Lessons in Binding a Cell Wall Binding Repeat with a Nanobody

Our target is putative cell wall binding repeat 2 from the bacterium Asaccharospora irregularis, possibly one domain of a longer protein. Repeats of this family typically hold proteins on the bacterial cell wall.

The target's sequence: MTNAYFIGGQNAISDKVISDIDKITTEDVTKNRVAGKDRADTNAKVIARFYPDANLNSVLVAKSDVLVDALTAGPLASKLQSPVVLMGSNGLSQEQSASLSGKKSPKVYQIGGGINFKSVDKLVDTLK

The site is built from two helices, one running through D41, A44, K45, A48 and R49, the other from Q94 to L100. Loops border them, contributing K31, R33, P52, D53, A54, S101 and K103. So the surface offers small alanines and serines, with charges of both signs around them.

The binder is a nanobody, a single antibody domain that reaches its target mainly through three loops, CDR1, CDR2 and CDR3. Its residues are numbered sequentially along the chain, not by an antibody scheme.

The starting binder's sequence: EVQLVESGGGLVQAGGSLRLSCVASGITLSTFYNAWYRQPPGNERDWVATIARSVTYYADSVKGRFTVSRDNAKNTLYLQMNSLEPEDTATYYCWDGKARIWGQGTLVTVSS

Modelled complex:
């Protein structure tokens, strides 16, 4: 195992878990945690850190509070090398919107149902 | 020609401060996604901080110590580095997400 990243705060993934994994990786992974104050903020930091390019191949959108949809989006996001945007019931937070600012994407995939249509339309418009 | 040029690196004692600058030409930084990365000796390039419009994001290892900012009038990206530690020793690179270009880097060495 060469490297690893840890998405979520101390309550989700303890520092001890990270330290134990560091013992089996060739890279120093103790600095590879990505966590925000809440789920939306963590999502924004993931996008900011791992998708620095203005041109995206695609964007996947999943409802923030539906676990099955978020889990399904992960493998597809990996295959498409594209970020997952976690859409809350009231749309994107300021931090999420900023992490996508100036980015363009020719494709937007919705994962699961029940996502706020107006919020998705707004996201699609900003990615044009 | 689009170009990013970093400056402000140098030798500093642990606990000290430095301010890095990245001057852009050929593009306007105020409209783009900009970031700082660093490459410690013998290691891969690591993300440090991002500024997108007015929102900033930081690697956990530097949060509270480093501040990224942008001066639109001077077309310059800054990284204020406080409470420096020997582990901050690296070549620091400026990056622009629209032009997809790196600067040449500026070396920061933190001595104990």
């Amino acid at each position: 195992m060469t490297n690893a990243y840890f998405i979520g705060g101390q309550n989700a993934i303890s520092d001890k878990v990270i330290s134990d994994i560091d013992k089996i990786t060739t890279e120093d992974v103790t600095k590879n945690r990505v966590a925000g104050k809440d789920r939306a903020d963590t999502n924004a930091k993931v996008i900011a850190r791992f998708y620095p390019d203005a041109n995206l191949n695609s964007v996947l959108v999943a409802k923030s509070d539906v676990l099955v949809d978020a889990l399904t989006a992960g493998p597809l996001a990996s295959k498409l090398q594209s970020p997952v945007v976690l859409m809350g019931s009231n749309g994107l937070s300021q931090e999420q919107s900023a992490s996508l600012s100036g980015k363009k994407s020719p494709k937007v995939y919705q994962i699961g149902g029940g996502i706020n249509f107006k919020s998705v339309d707004k996201l699609v418009d900003t990615l044009k | 020609e689009v170009q990013l040029v970093e400056s402000g690196g140098g030798l500093v004692q642990a606990g000290g401060s430095l301010r890095l600058s990245c001057v852009a030409s050929g593009i306007t930084l105020s409209t783009f996604y900009n970031a700082w990365y660093r490459q410690p000796p013998g290691n891969e390039r690591d993300w440090v901080a991002t500024i997108a419009r007015s929102v900033t994001y930081y690697a956990d290892s530097v949060k509270g110590r480093f501040t990224v900012s942008r001066d639109n009038a001077k077309n310059t990206l800054y990284l204020q580095m406080n409470s420096l530690e020997p582990e901050d020793t690296a070549t620091y690179y400026c990056w622009d997400g629209k032009a997809r270009i790196w600067g040449q880097g500026t070396l920061v060495t933190v001595s104990s």

Every structure and every effect on binding discussed here is computed from a modelled complex; nothing has been measured. The starting design is our first parent sequence, and each mutant is compared with the parent sequence of its moment.

1. Should we predict a gain, a loss or no change from Y57T/W95N? In the parent sequence, Y57 in CDR2 packs on the target's A44, K45, A48 and S99, and its side chain hydrogen-bonds to the backbone of E95 and S99. W95 in CDR3 packs on P52. The prediction is a loss, and a large one: the mutant is no longer placed on the target with any confidence. Both substitutions replace a broad aromatic ring with a small polar group, which probably sacrifices packing, though the pair doesn't tell us which matters more. The parent sequence stays.

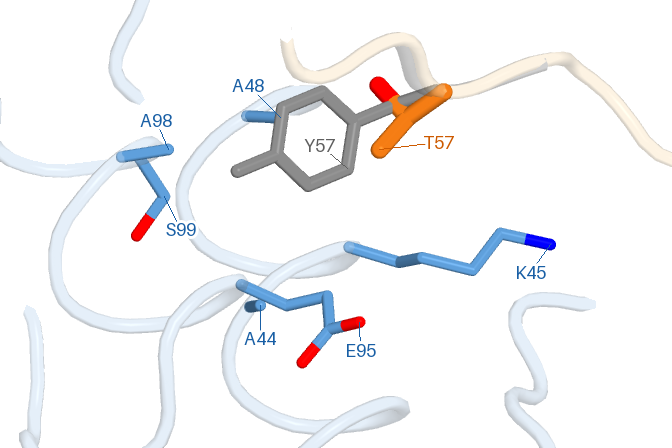
Close-up of Y57T, with the old side chain in gray, the new one in orange and target residues including A44, K45, A48 and S99 in blue; the mutant is laid onto the earlier pose. Dashes in these pictures mark polar contacts in a single prediction; some don't hold up in repeat predictions, and the text doesn't count them.

2. Is R53H/G97S predicted to be favourable or unfavourable for binding? R53 in CDR2 packs on and hydrogen-bonds to the target's S101, while G97 in CDR3 pairs backbone to backbone with A54. Unfavourable, strongly so, and again the model finds no trustworthy placement. Histidine can still form hydrogen bonds and serine is small, so the contacts alone don't explain so large a drop. We keep the parent sequence.

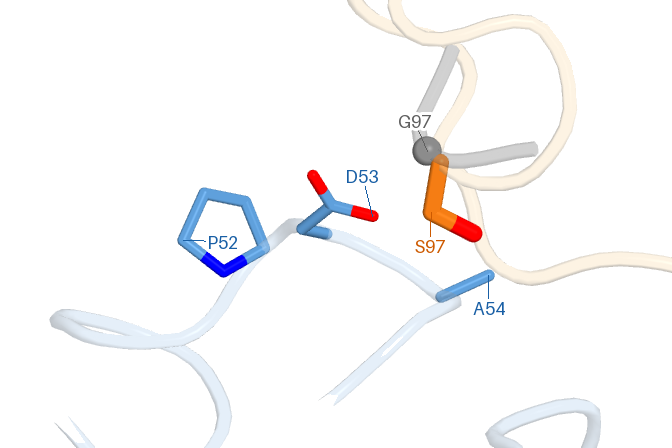
Close-up of G97S beside the target's P52, D53 and A54.

3. Is the Y33V/R100H mutant predicted to bind less well than the parent sequence? Y33 in CDR1 packs on the target's A48, P52, S99 and K103, and its side chain hydrogen-bonds to the backbone of A48. R100 in CDR3 packs on D53 and forms a salt bridge with it. Yes, the predicted binding is much weaker, with no dependable pose. Valine cannot replace the tyrosine's hydrogen bond and histidine is a less reliable positive charge, so either change may contribute. The parent sequence is unchanged.

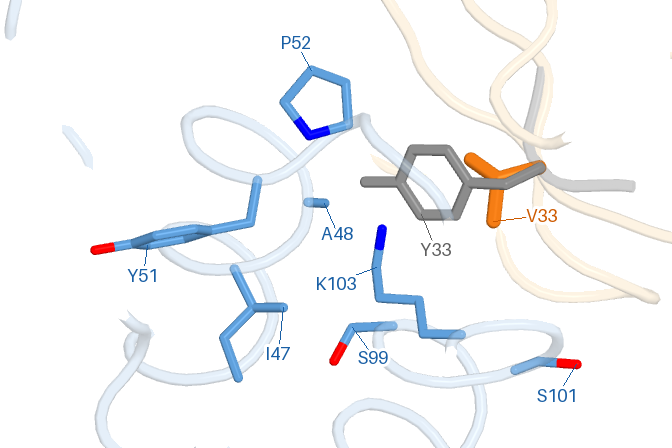
Close-up of Y33V near the target's A48, P52, S99 and K103, with the mutant laid onto the earlier pose.

4. Would ordering Y57F/G97P give us a better binder than we have now? Recall that Y57 combines packing on the first helix and S99 with hydrogen bonds to the backbone of E95 and S99, and that G97 pairs with A54 through its backbone. Yes, a better binder is predicted. F57 gives up the hydrogen bonds but still packs on A44, K45, A48 and S99, and now on E95 too. P97 loses the backbone pairing and packs on D53 and A54 instead. Perhaps greasy contact serves this patch well enough to repay the lost hydrogen bonds, but the two substitutions arrive together and share the credit. This mutant becomes the parent sequence.

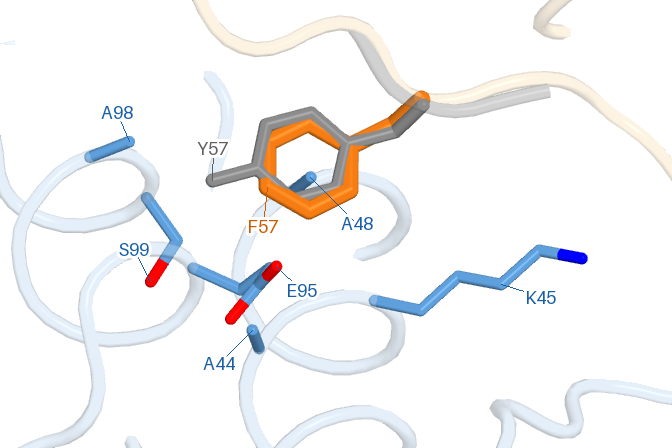
Close-up of Y57F over the target's A44, K45, A48, E95 and S99.

5. True or false: R53D/V55I would boost the predicted affinity for the target. In the new parent sequence, R53 packs on S101, and V55, also in CDR2, packs on Q94, E95 and A98. False; predicted affinity goes down sharply, and the pose can't be trusted. Isoleucine is only slightly larger than valine and just as greasy, so the reversed charge at 53 is the more drastic change, but the contacts don't settle the matter. The parent sequence stands.

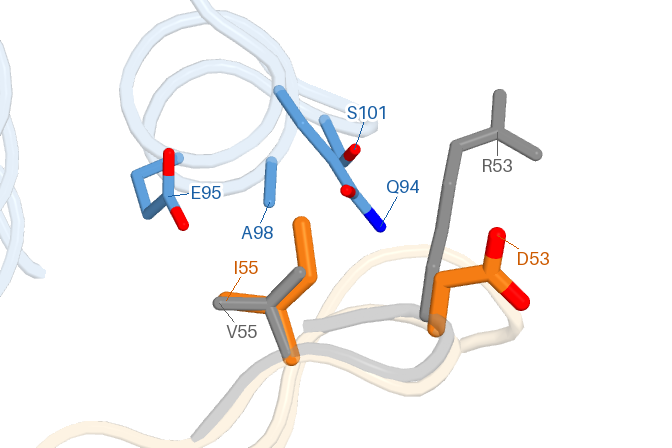
Close-up of R53D and V55I near the target's Q94, E95, A98 and S101, with the mutant laid onto the earlier pose.

6. Gain, loss or no change from Y33V/A59R? Y33 still hydrogen-bonds to the backbone of A48 and packs on K103. A59, at the end of CDR2, comes only marginally near the target's R49. A large loss is predicted, without a settled pose. An arginine at 59 would bring positive charge towards R49, and that repulsion may add to the loss of the tyrosine; the two effects can't be separated. The parent sequence remains.

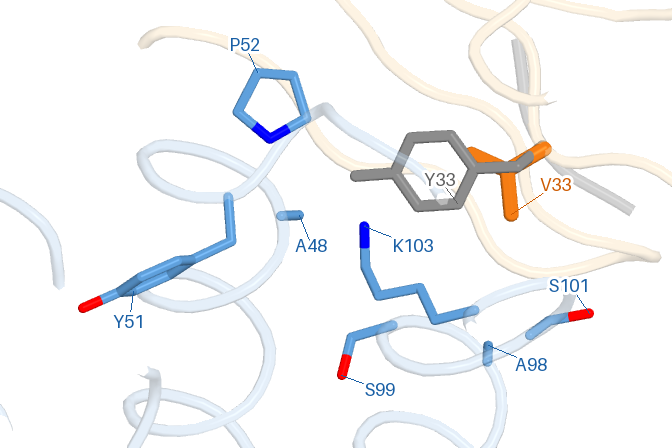
Close-up of Y33V near the target's A48, P52, S99 and K103.

7. State whether A52Y/R53T is predicted to be favourable or unfavourable. A52 in CDR2 packs on the target's A98, and its neighbour R53 packs on S101. Neither; the prediction is neutral. Yet the binder now sits differently: Y52 packs on T72 and P75, and T53 holds no steady contact. A tyrosine is far bulkier than an alanine, which may be why the old arrangement gives way. With no advantage shown, the parent sequence is kept.

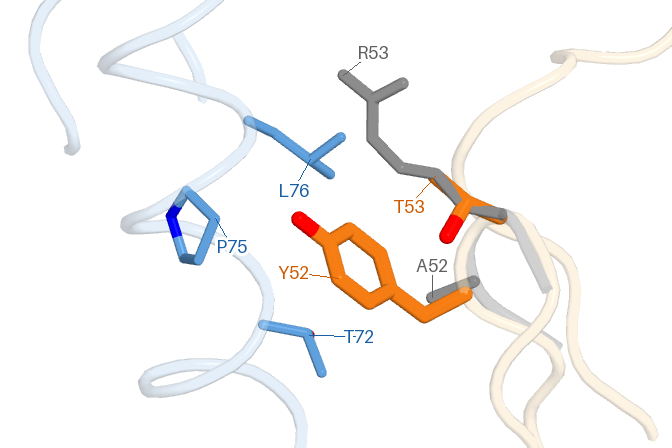
Close-up of A52Y and R53T near the target's T72, P75 and L76, with the old binder laid onto the new pose.

8. Is A52G/Y58F predicted to bind less well than the parent sequence? A52 packs on A98, and Y58 in CDR2 uses its backbone to hydrogen-bond to the target's K45. Yes, the predicted binding is much weaker, and no placement is convincing. Glycine removes the small methyl group that meets A98 and may loosen the loop, but phenylalanine has the same backbone as tyrosine, so the size of the drop isn't really explained. The parent sequence stays in place.

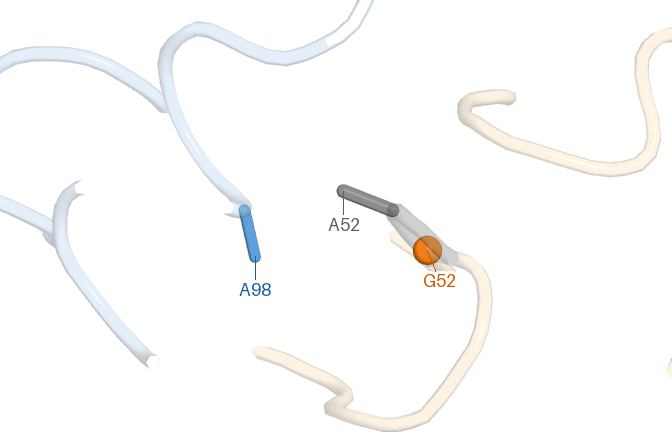
Close-up of A52G beside the target's A98.

9. Would ordering Y33W/R100Y give us a better binder? Y33 supplies its hydrogen bond to the backbone of A48 and its packing on K103; R100 supplies a salt bridge with D53. No, a far worse binder is predicted, with its pose unresolved. Tyrosine carries no positive charge to pair with D53, a likely part of the trouble, though the tryptophan may share the blame. We return to the parent sequence.

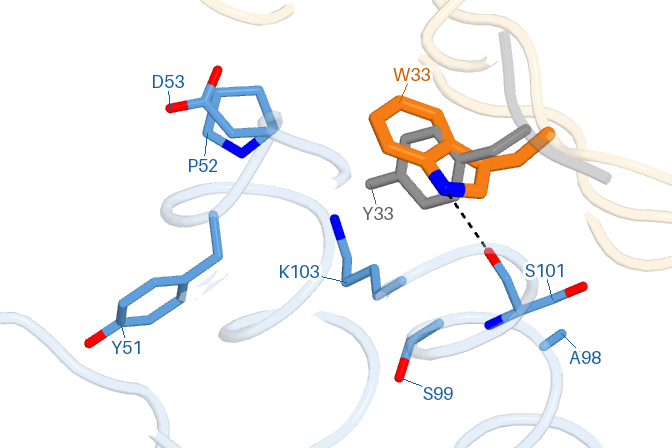
Close-up of Y33W near the target's P52, D53, A98, S99 and K103.

10. True or false: V55N/F57N would raise the predicted affinity. V55 packs on Q94, E95 and A98, while F57 covers A44, K45, A48, E95 and S99. False; predicted affinity falls steeply, and the modelled complex loses its definition. Two greasy side chains become polar amides, which probably fit poorly against the alanines here. The parent sequence continues.

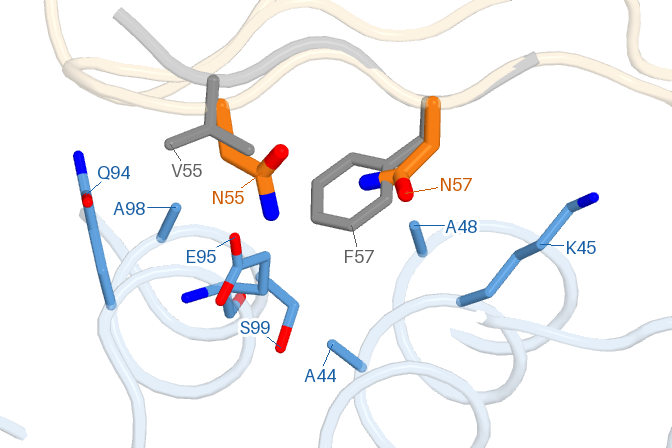
Close-up of V55N and F57N near the target's A44, A48, E95, A98 and S99, with the mutant laid onto the earlier pose.

11. What should we predict from F32Y/V55T: gain, loss or no change? F32 in CDR1 packs on the target's S101 and G102, and V55 packs on Q94, E95 and A98. The prediction is a loss, again large, with no reliable pose. Threonine is about valine's size but more polar, so a less greasy contact at 55 could matter; the added hydroxyl at 32 can't be excluded. The parent sequence holds.

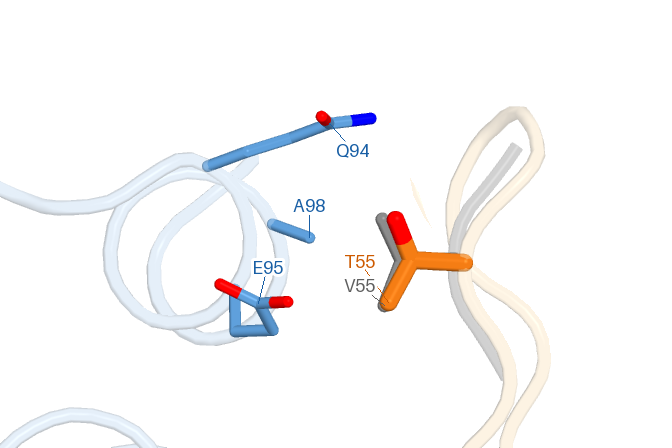
Close-up of V55T near the target's Q94, E95 and A98.

12. Is V55A/F57A predicted to be favourable or unfavourable? The same two CDR2 side chains are involved, V55 on the second helix and F57 spanning both. Unfavourable, by a wide margin, and the binder's position becomes uncertain. Alanine is greasy but small, so the likely problem is lost contact area, though the pair leaves the shares unknown. No change to the parent sequence.

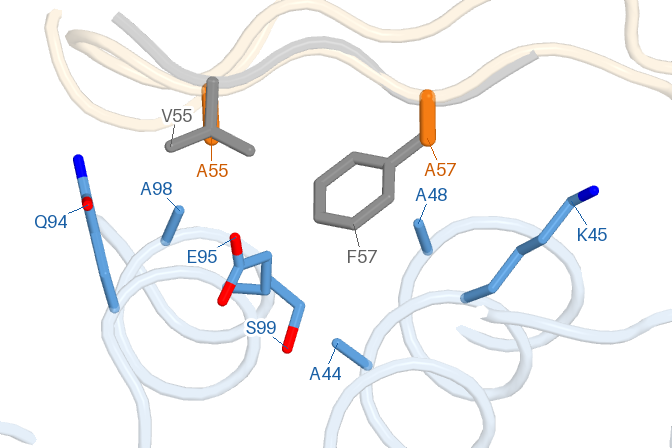
Close-up of V55A and F57A near the target's A44, A48, E95, A98 and S99, with the mutant laid onto the earlier pose.

13. Is the A52G/R100Q mutant predicted to bind less well than the parent sequence? A52 packs on A98, and R100 forms its salt bridge with D53. Yes, the predicted binding is far weaker, and no pose is firm. Glutamine is polar but uncharged, so it cannot maintain the salt bridge; that may be one cause, with glycine at 52 another. The parent sequence survives.

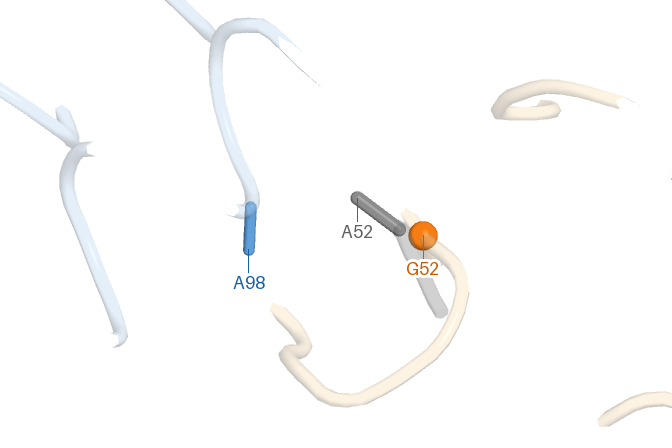
Close-up of A52G beside the target's A98, with the mutant laid onto the earlier pose.

14. Would F32Y/R53K be a better binder to order than the parent sequence? F32 packs on S101 and G102, and R53 on S101. No, an equivalent binder is predicted. Y32 keeps G102, K53 only grazes S101, Y33 gains a hydrogen bond to the backbone of A54, and P97 loses its packing on D53. Both substitutions are conservative, one keeping an aromatic ring and the other a positive charge, which plausibly explains the small effect. The parent sequence is retained.

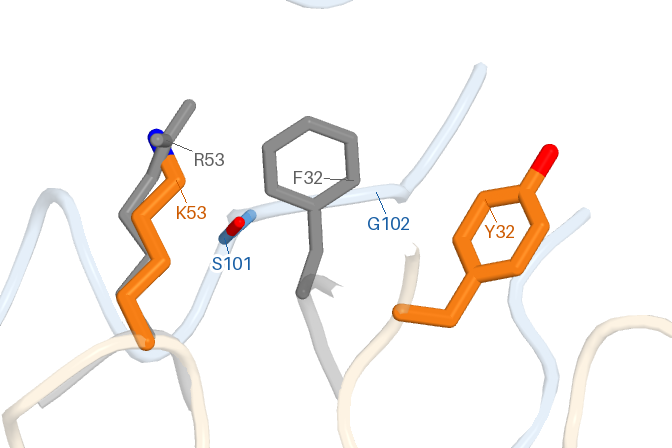
Close-up of F32Y and R53K near the target's S101 and G102.

15. True or false: F32W/F57Y would boost the predicted affinity. F32 rests on S101 and G102, and F57 on A44, K45, A48, E95 and S99. False; predicted affinity drops heavily, and the pose is lost. This is puzzling, because the starting design carried a tyrosine at 57. The contacts don't explain the result, and the bulkier tryptophan may be involved. The parent sequence stays.

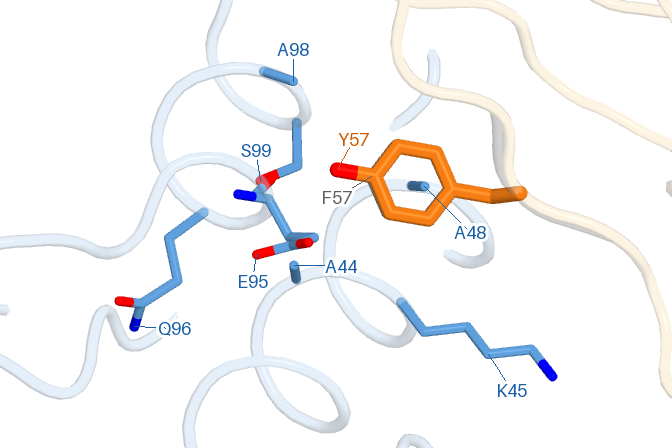
Close-up of F57Y over the target's A44, K45, A48, E95 and S99, with the mutant laid onto the earlier pose.

16. Gain, loss or no change from Y33L/R100H? Y33 hydrogen-bonds to the backbone of A48 and packs on K103, and R100 pairs with D53. A plain loss is predicted, but this time the pose can be read. L33 packs on S99 without a hydrogen bond, H100 hardly reaches D53, W47 in the framework no longer packs on K45, and the binder's K63 comes near that same lysine. The weakened charge pairing with D53 is a reasonable suspect. The parent sequence is not replaced.

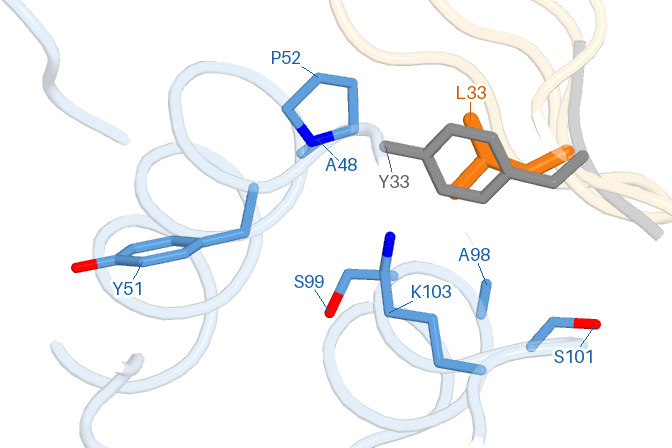
Close-up of Y33L near the target's A48, P52, S99 and K103.

17. Is Y33Q/R53K favourable or unfavourable for predicted binding? Y33 has the contacts just described, and R53 packs on S101. Favourable. The side chain of Q33 hydrogen-bonds to the backbone of A98, S99 and S101 and packs on S99, while K53 still packs on S101. S61 in the framework loses its contact with K31. Glutamine's polar amide seems well suited to exposed backbone groups, though K53 came with it and may contribute. This mutant is the new parent sequence.

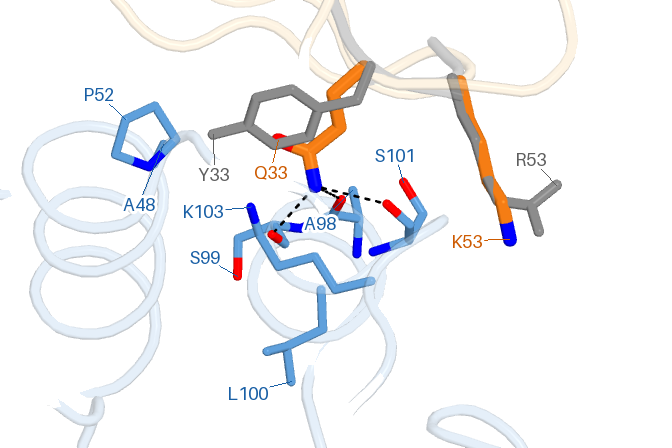
Close-up of Y33Q and R53K near the target's A98, S99, L100 and S101.

18. Is F32V/Y58D predicted to bind less well than the parent sequence? F32 now packs only on G102, and Y58 hydrogen-bonds to K45 through its backbone. No; the predicted binding is better. V32 makes no steady contact, and D58 keeps the backbone bond. Elsewhere, D46 in the framework forms a salt bridge with the target's R49, and the side chain of W95 hydrogen-bonds to the backbone of P52, while Q33 loses its packing on S99. A negative charge at 58 may suit the neighbourhood of K45, but the pair can't be divided. It becomes the parent sequence.

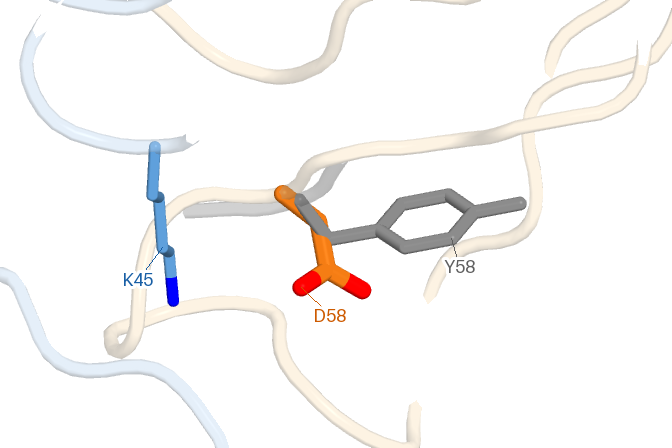
Close-up of Y58D beside the target's K45.

19. Would ordering T31K/V32Y improve on the parent sequence? Both residues lie in CDR1, and neither has a steady contact with the target. No, an equivalent binder is predicted. K31 and Y32 make no steady contact either, which probably explains why so little changes. The parent sequence is kept.

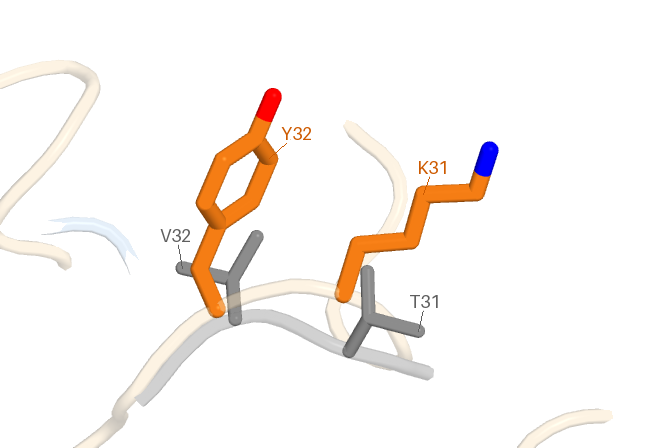
Close-up of T31K and V32Y in CDR1, where no target residue is close enough to be drawn.

The best design is therefore the mutant carrying F32V/Y58D on top of the earlier accepted changes. It is predicted to bind far better than the starting design, through an interface modelled with moderate confidence.

The final binder's sequence: EVQLVESGGGLVQAGGSLRLSCVASGITLSTVQNAWYRQPPGNERDWVATIAKSVTFDADSVKGRFTVSRDNAKNTLYLQMNSLEPEDTATYYCWDPKARIWGQGTLVTVSS

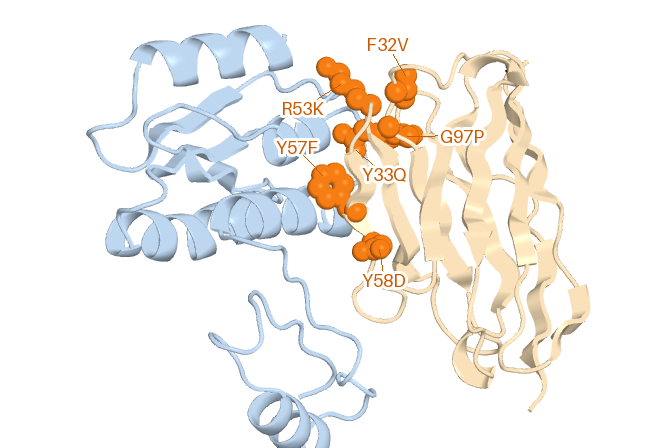
The whole final complex, with the target in pale blue, the binder in pale orange and the side chains that differ from the start shown as orange spheres.

What does this target want from a binder? The predictions favor a greasy CDR2 face over the two helices. Position 57 wants a large aromatic, with phenylalanine in the best design; threonine, asparagine and alanine all appear in failed pairs. Position 55 favors valine, since isoleucine, threonine, asparagine and alanine each accompany a large predicted loss. Alanine suits 52: glycine appears in two failed pairs, and tyrosine shifts the pose without a gain.

Around that face, polarity and charge should be placed carefully. Glutamine at 33 can reach the backbone of the second helix and S101, whereas valine, leucine and tryptophan appear only in losing pairs. Arginine at 100 answers D53, and histidine, tyrosine and glutamine all come with predicted losses. Lysine serves at 53; aspartate and histidine there belong to failed pairs. Aspartate at 58 and proline at 97 each arrive in a successful pair, and tryptophan at 95 is worth keeping. Positive charge at 59, near R49, is best avoided, though its one trial also changed position 33. Positions 31 and 32 look more forgiving, although tryptophan at 32 sits in a failed pair.

Because every mutant carries two substitutions, these are preferences to test singly, not settled rules.